# Tuning a nanobody against a bacterial Mrr-like protein

Our target is a bacterial restriction system protein with an Mrr-like N-terminal domain, possibly just one domain of it: MKNFEQRGNQIRKHAKELVLDYMRSQNECSPNGVGVKQAIIFRECGFDFGDYPTAKSDNQQYWVNALIRELEAEGKVVRLKERGPWRLT

Our starting binder is this nanobody: QVQLVESGGGLVQPGGSLRLSCAASGISIVILVAGWYRQAPGKQRELVARSFFFGGKKYADSVKGRFTISRDNDKSTVYLQMNSLKPEDTAVYYCNIKAVDFERDRLENSWGQGTQVTVSS

Backbone model:
Amino acid sequence: MKNFEQRGNQIRKHAKELVLDYMRSQNECSPNGVGVKQAIIFRECGFDFGDYPTAKSDNQQYWVNALIRELEAEGKVVRLKERGPWRLT
Amino acid sequence: QVQLVESGGGLVQPGGSLRLSCAASGISIVILVAGWYRQAPGKQRELVARSFFFGGKKYADSVKGRFTISRDNDKSTVYLQMNSLKPEDTAVYYCNIKAVDFERDRLENSWGQGTQVTVSS
């Protein structure tokens, strides 16, 4: 199958699941933890395009930010302060 | 569950080369993360190489410049080219794949059975 839209939605859903699996493996991401910076989370999942200390382009930043903001909207993660680290809720 | 078939191990002299293969069964998958790990007797399993969805790669310091991870997405196969092999590379090598299974709508985390690599005179 065939249905490119469905496959794209599944890739997006499971990319979010991979991010959550990483965060669950980190003591710092526990509900009382200090959190982990966004760039580290996505680099460890391989979704930060390469091994740079910061994103190379605005498009890279928008993509990873959109994905983690969806997790936030679903109530699964929380950002501890503006531009700060993320942890599980 | 995605099943993995590893091959390409064996006995080789120091300085030699081997190419490990890890073929994923199941046609409707996309690999998000692939990795090779190794475990020598009495030691903990260690990361050797990792290949990421967008093309990033990571290597253990002990294998940089000698080993290369690659993948063929059409065949759902991950490779480890091992050059300039040393006796300390002797271990059981394990493939690990995290993949989206489109048919089951699942993120699968699968390990191979392991393949023995022995570097000895």
């Amino acid at each position: 199958m065939k249905n490119f839209e469905q496959r794209g939605n599944q890739i997006r859903k499971h990319a979010k699941e991979l991010v959550l699996d990483y965060m669950r493996s980190q003591n710092e991401c526990s509900p009382n933890g200090v959190g982990v910076k966004q760039a580290i989370i996505f680099r460890e999942c391989g979704f930060d395009f390469g091994d740079y200390p910061t994103a190379k382009s605005d498009n890279q930043q928008y993509w990873v930010n959109a994905l983690i903001r969806e997790l936030e909207a679903e109530g699964k993660v929380v950002r501890l302060k503006e531009r700060g680290p993320w942890r599980l809720t | 569950q995605v099943q993995l078939v590893e091959s390409g191990g064996g006995l080789v002299q120091p300085g030699g080369s081997l190419r490990l293969s890890c073929a994923a069964s199941g046609i409707s998958i996309v690999i998000l993360v692939a990795g090779w790990y190794r475990q020598a007797p009495g030691k903990q399993r260690e990361l050797v190489a990792r290949s990421f969805f967008f093309g990033g790669k990571k290597y253990a310091d002990s294998v940089k410049g000698r080993f290369t991870i690659s993948r063929d997405n059409d065949k759902s196969t991950v490779y480890l080219q091992m050059n300039s092999l040393k006796p300390e590379d002797t271990a059981v090598y394990y493939c690990n794949i995290k993949a989206v299974d489109f048919e089951r709508d699942r993120l699968e985390n699968s390990w191979g059975q392991g393949t023995q690599v022995t570097v000895s005179s």

Residues are numbered sequentially along each chain, without an antibody numbering scheme. Every structure here is computed, and every effect comes from a model's assessment of the interface, not from measurement.

Let's begin with the site. The nanobody's CDR3 lies along a target helix carrying R7, Q10, I11, K13, H14 and L18, and CDR1 meets the same helix. CDR2 covers the target's E44 to F49 stretch and reaches W63. Each candidate adds swaps, always in the binder, to the working design, meaning the best one so far.

## L32S and V100F

We examine L32S with V100F, and the predicted result is a large loss of binding. In the starting design, L32 in CDR1 rests on target L18, and V100 in CDR3 on target Q10 and H14. Serine removes hydrophobic surface, while phenylalanine may crowd the helix. The model cannot place this candidate reliably, so these explanations are only inferences.

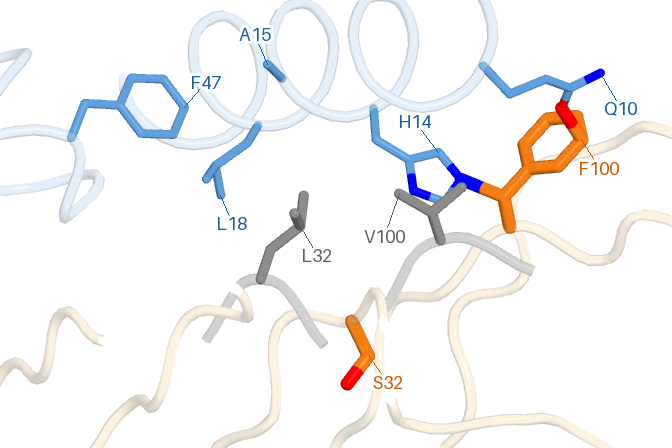
V100F and L32S near target Q10, H14 and L18, with old side chains gray, new ones orange and target residues blue. In every panel, a dashed line is a polar contact in that particular model; a bond that most other predictions lack is treated as absent in the text.

## V100H and L107N

For V100H with L107N, the model reports badly impaired binding. Binder V100 and L107 both lean on target H14, with L107 also covering E17 and L18. No dependable pose emerges. Polar replacements may be poor partners for this part of the helix.

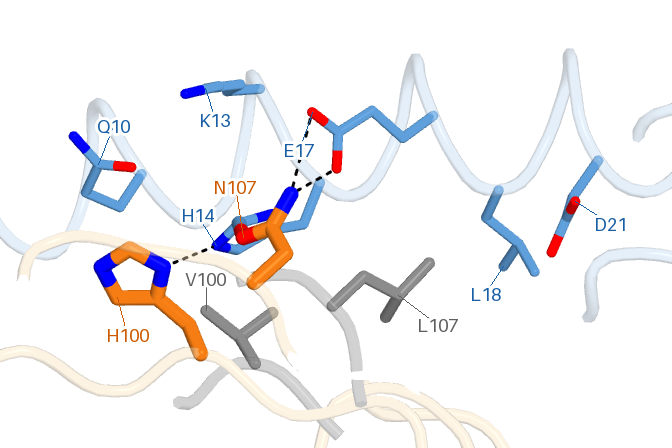
L107N and V100H beside target Q10, H14, E17 and L18.

## F52R and D105H

Next we look at F52R with D105H, and the prediction is sharply reduced binding. F52 in CDR2 sits against target C45 and G46. D105 in CDR3 hydrogen-bonds to target Q10 and H14 and forms a salt bridge with K13. The new pose is uncertain, but histidine lacks the negative charge for that bridge, and arginine puts charge where a ring lay.

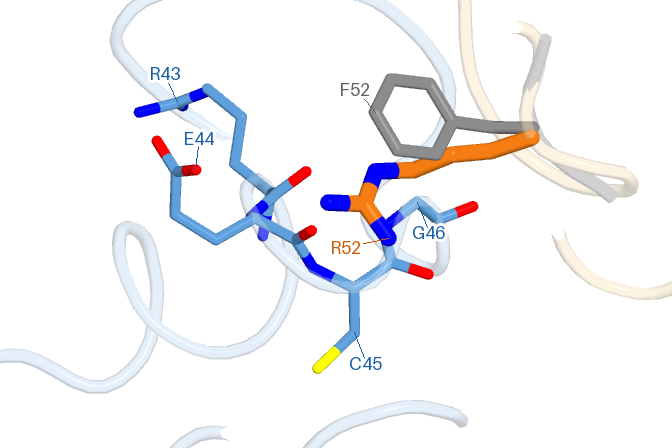
F52R, laid onto the earlier design's pose, near target E44, C45 and G46.

## L32M and F53Y

Once L32M and F53Y are made, the binder is expected to grip more loosely than the working design. Binder L32 touches target L18, and F53 in CDR2 touches target F47. Methionine adds flexibility and tyrosine adds a hydroxyl. Both are mild changes, yet the placement becomes doubtful, and the contacts don't tell us why.

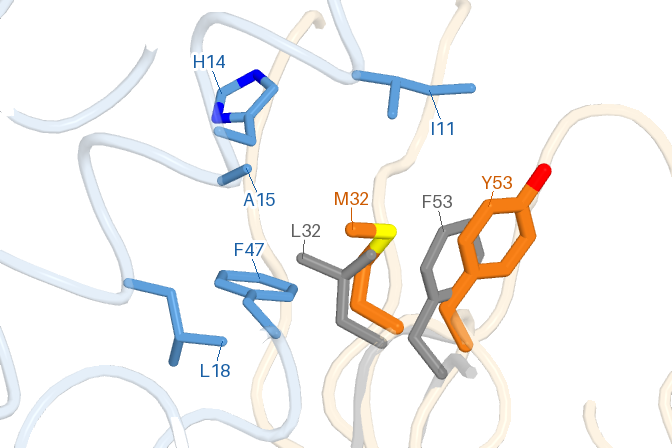
L32M and F53Y near target L18 and F47.

## F52Y and D105S

Testing F52Y with D105S gives a large predicted loss. Tyrosine keeps the ring that lies on target C45 and G46, though it adds a polar tip. Serine is too short and uncharged to reproduce aspartate's link to target K13. With no trustworthy pose, we can only suspect the missing charge, which both failed swaps at 105 have in common.

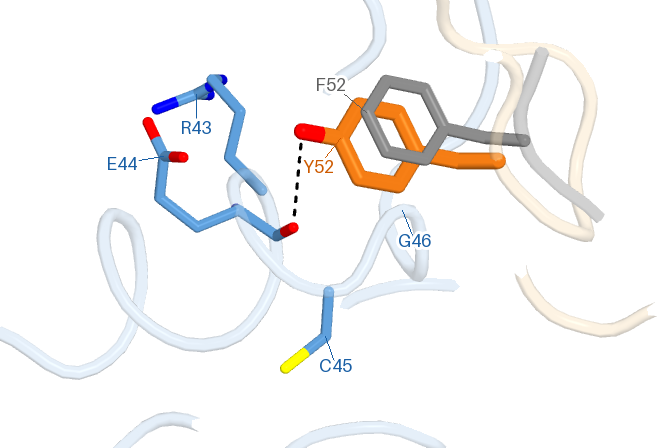
F52Y beside target E44, C45 and G46.

## V30M and L32I

The model's answer for V30M with L32I is essentially unaltered binding. In CDR1, M30 touches target I11 as valine did, while I32 trades target L18 for F47. The pose shifts: binder V33 and F53 gain contacts with target G46, but K58 loses its salt bridge to target E44. The gains and losses seem to cancel, and we keep the starting design.

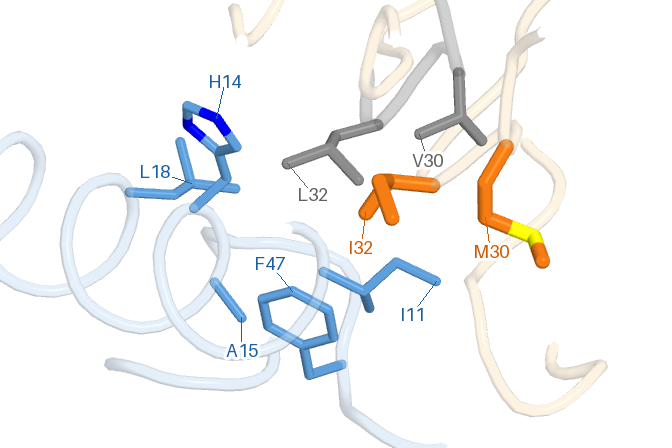
L32I and V30M near target I11, L18 and F47.

## F54Y and V100L

Now take F54Y with V100L, predicted to reduce binding greatly. F54 in CDR2 nestles among target F47, F49 and W63, where a hydroxyl could be costly to bury. Leucine at 100 may be too large for the space by target Q10 and H14, as phenylalanine and histidine may have been. The model settles on no clear pose.

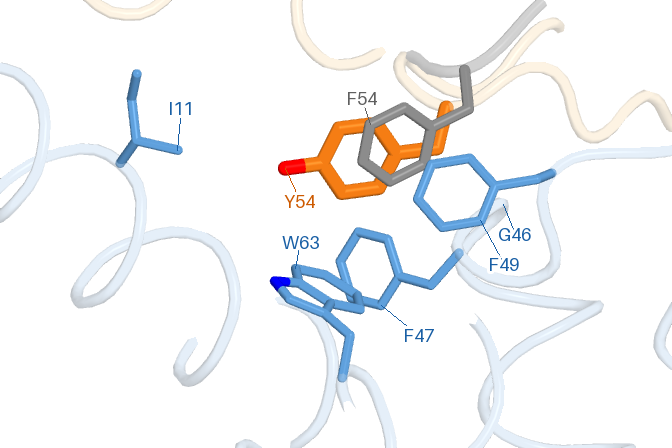
F54Y among target F47, F49 and W63.

## K58R, F102L and L107I

With K58R, F102L and L107I, the modelled grip is far looser. Arginine in CDR2 could still pair with target E44. In CDR3, leucine replaces a ring spread over target R7, Q10 and I11, and isoleucine changes the shape facing H14 and L18. Poorer packing is plausible, though there is no reliable pose to check.

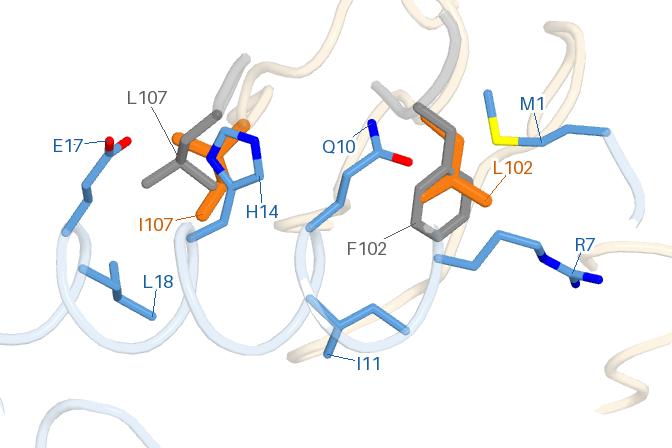
F102L and L107I along target R7, Q10, I11, H14 and L18.

## L32E and F102H

We examine L32E with F102H, and predicted binding falls steeply. Glutamate brings a charge to the position beside target L18, and histidine offers target I11 a smaller, more polar ring. Either could spoil a hydrophobic contact, and the candidate's position on the target is unresolved.

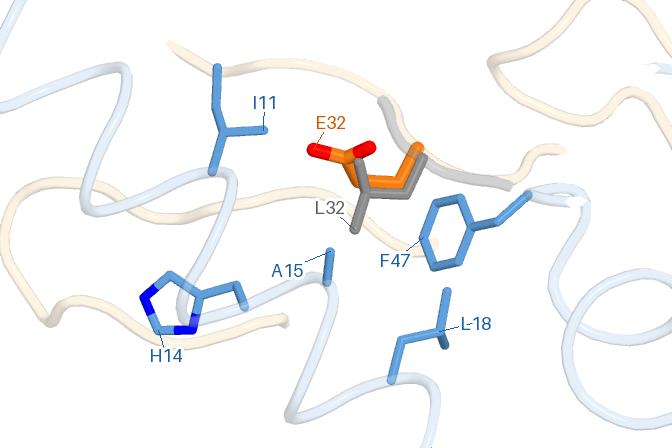
L32E, laid onto the earlier design's pose, near target I11, L18 and F47.

## V33E and R106S

For V33E with R106S, the model shows about the same binding. V33 in CDR1 only grazes target L18 and C45, and glutamate finds no steady partner. In CDR3, R106 brushes target H14, while S106 makes a backbone hydrogen bond to it. Binder R50 gains a hydrogen bond to target E44's backbone, but K58's salt bridge goes. These positions appear peripheral in this pose, and we keep neither swap.

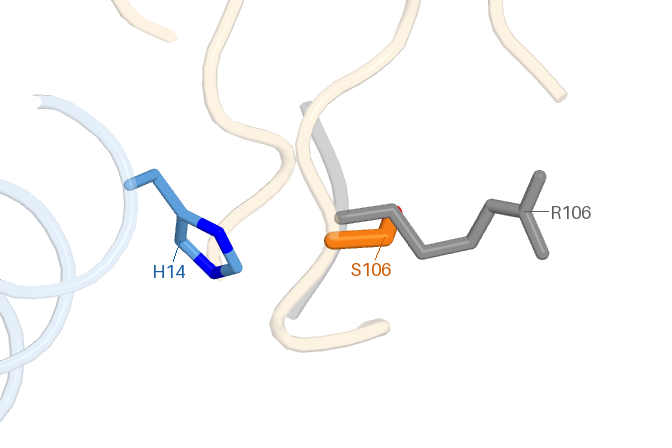
R106S beside target H14.

## L32F and K58R

We turn to L32F with K58R, and the prediction is enhanced binding. Where leucine touched target L18, F32 spreads across I11, H14, A15, L18 and F47. R58 preserves the salt bridge with target E44. A ring filling the hydrophobic space between helix and loop is the likelier cause, although the swaps are not tested separately. Both enter the working design.

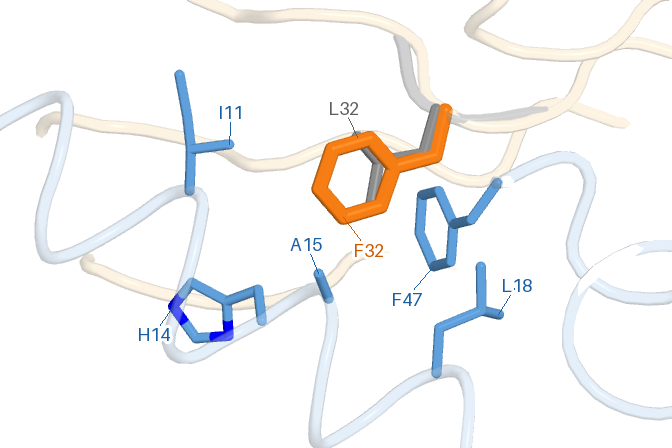
L32F among target I11, H14, A15, L18 and F47.

## F32Y and F102L

Once F32Y and F102L are in, we expect a much weaker grip than the working design's. Tyrosine would push a hydroxyl toward the largely nonpolar patch around target A15 and F47. Leucine again takes away the ring over target R7, Q10 and I11. No convincing pose forms, and either swap could be responsible.

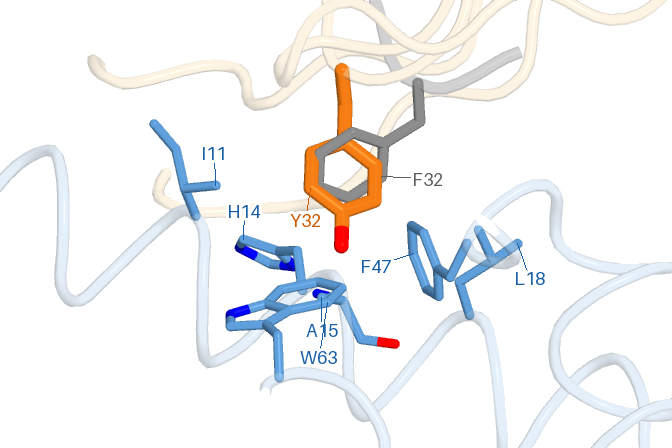
F32Y near target I11, A15, L18 and F47.

## S28D and K57T

Examining S28D with K57T, we find a predicted gain. S28 in CDR1 has no steady partner, whereas D28 forms a salt bridge with target R7. In CDR2, threonine gives up lysine's faint contact with target D51, and binder R50 picks up a salt bridge with target E44. The new charge pairs probably help, and we carry both swaps forward.

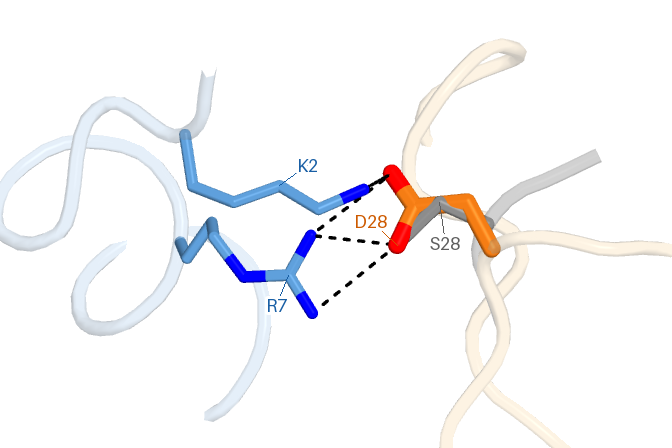
S28D beside target K2 and R7.

## F32K, V100N and F102S

The model's verdict on F32K, V100N and F102S is severely impaired binding. Together, the original side chains cover the target helix from R7 to L18, and each becomes polar or charged. The model loses track of the pose, as we might expect when so much hydrophobic surface disappears.

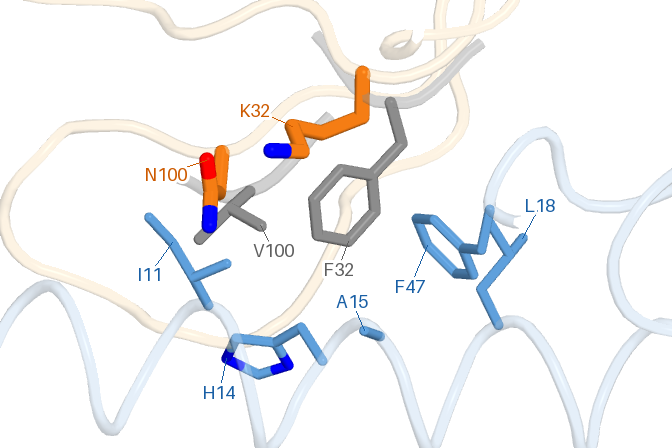
F32K and V100N, laid onto the earlier design's pose, near target I11, H14 and L18.

## F32Y, F54S and D105T

Next come F32Y, F54S and D105T, predicted to weaken binding greatly. Tyrosine adds polarity near target A15, serine removes the ring against target F47, F49 and W63, and threonine cannot form a salt bridge with target K13. Without a reliable pose, we cannot divide the blame.

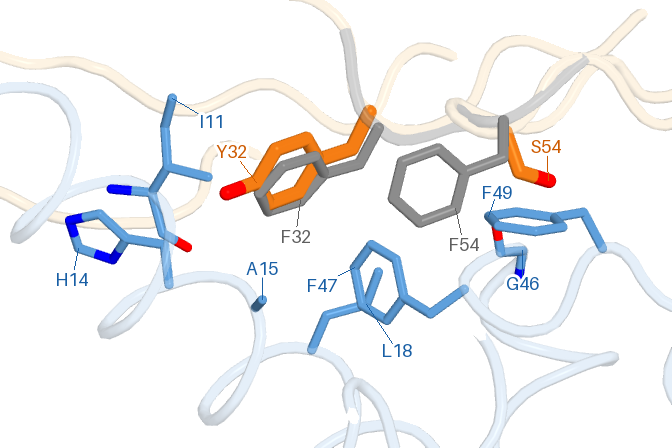
F32Y and F54S, laid onto the earlier design's pose, near target A15, F47 and F49.

## V30F, F32L and T57K

With V30F, F32L and T57K, the binder is predicted to grip more tightly. F30 keeps valine's contact with target I11 using a larger side chain. The restored L32 touches only target A15 and F47, and the restored K57 grazes target G50.

The pose shifts. Binder V33 settles onto target G46 and F47, and D28 rests against R7, while binder R50 loses its bridge to E44 and F53 leaves F47. So a ring at 32 is dispensable, perhaps because the one at 30 supports a different fit. All three swaps join the working design.

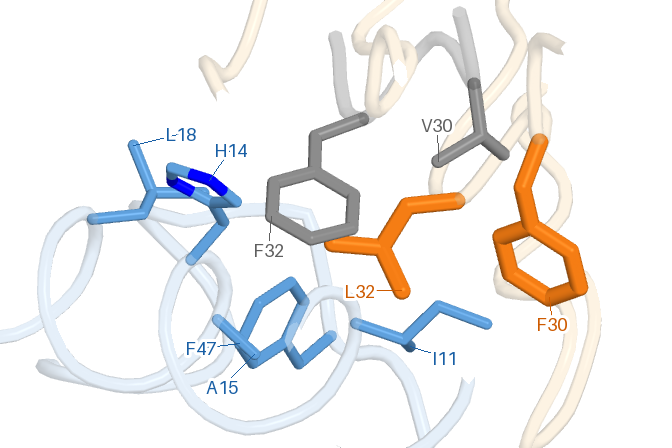
F32L and V30F near target I11, A15 and F47.

## D28Q and F102N

For D28Q with F102N, the computed result is a large loss. Binder D28 now pairs with both K2 and R7 on the target, salt bridges that neutral glutamine cannot make. Asparagine removes the ring over target R7, Q10 and I11. The pose is uncertain, but both swaps plausibly loosen the same end of the helix.

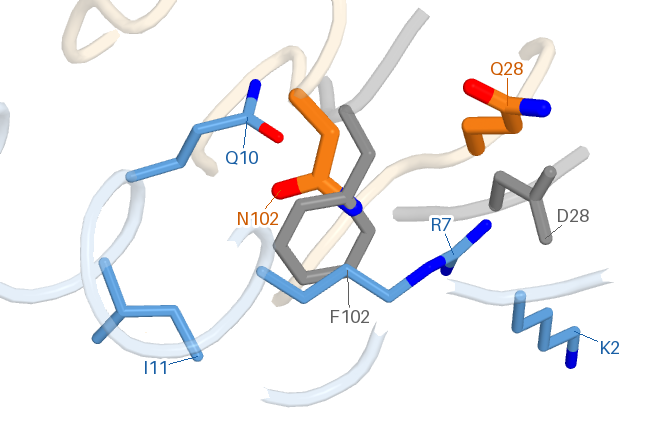
F102N and D28Q, laid onto the earlier design's pose, near target K2, R7, Q10 and I11.

## F54L and F102W

The model reports impaired binding for F54L with F102W. Binder F54 now lies on target I11 and W63; leucine keeps W63 but exchanges I11 for Q60. W102 retains phenylalanine's contacts, including the backbone hydrogen bond to target Q10. Elsewhere, binder G56 loses its backbone bond to target D48, and V100 slips off Q10. A disturbed CDR2 is a reasonable guess, though tryptophan's bulk may contribute.

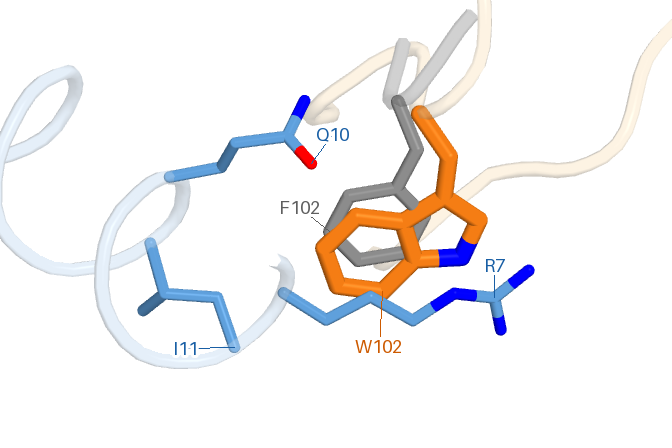
F102W against target R7, Q10 and I11.

## What this target wants

The best design overall comes from the V30F, F32L and T57K candidate: QVQLVESGGGLVQPGGSLRLSCAASGIDIFILVAGWYRQAPGKQRELVARSFFFGGKRYADSVKGRFTISRDNDKSTVYLQMNSLKPEDTAVYYCNIKAVDFERDRLENSWGQGTQVTVSS

It differs from the start by S28D, V30F and K58R. Its predicted binding is far better, and the model is confident in its interface.

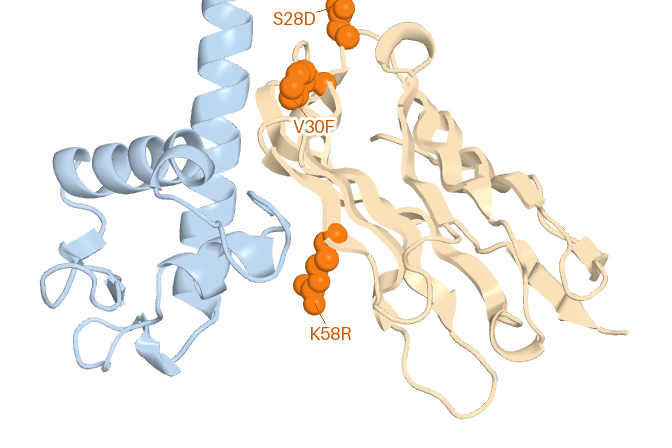
The whole final complex, with the target pale blue, the binder pale orange and side chains that differ from the start as orange spheres.

The predictions favor hydrophobic cover for the target helix: the binder's F30 on I11, a compact V100 by Q10 and H14, F102 across R7, Q10 and I11, and L107 on H14 and L18. Binder position 32 suits leucine, isoleucine or phenylalanine, depending on its neighbors, and joins V33 against target F47. In CDR2, they favor phenylalanines at 52 and 54 against target W63, with R50, G56 and R58 engaging target D48.

They also favor acidic side chains opposite the target's basic ones, with binder D28 facing K2 and R7, and D105 facing K13.

Because the swaps come in groups, the cautions are inferences. The predictions argue against polar or charged residues at binder positions 32 and 102, larger or polar ones at 100, replacing the phenylalanines at 52, 54 or 102, and giving up the negative charge at 28 or 105.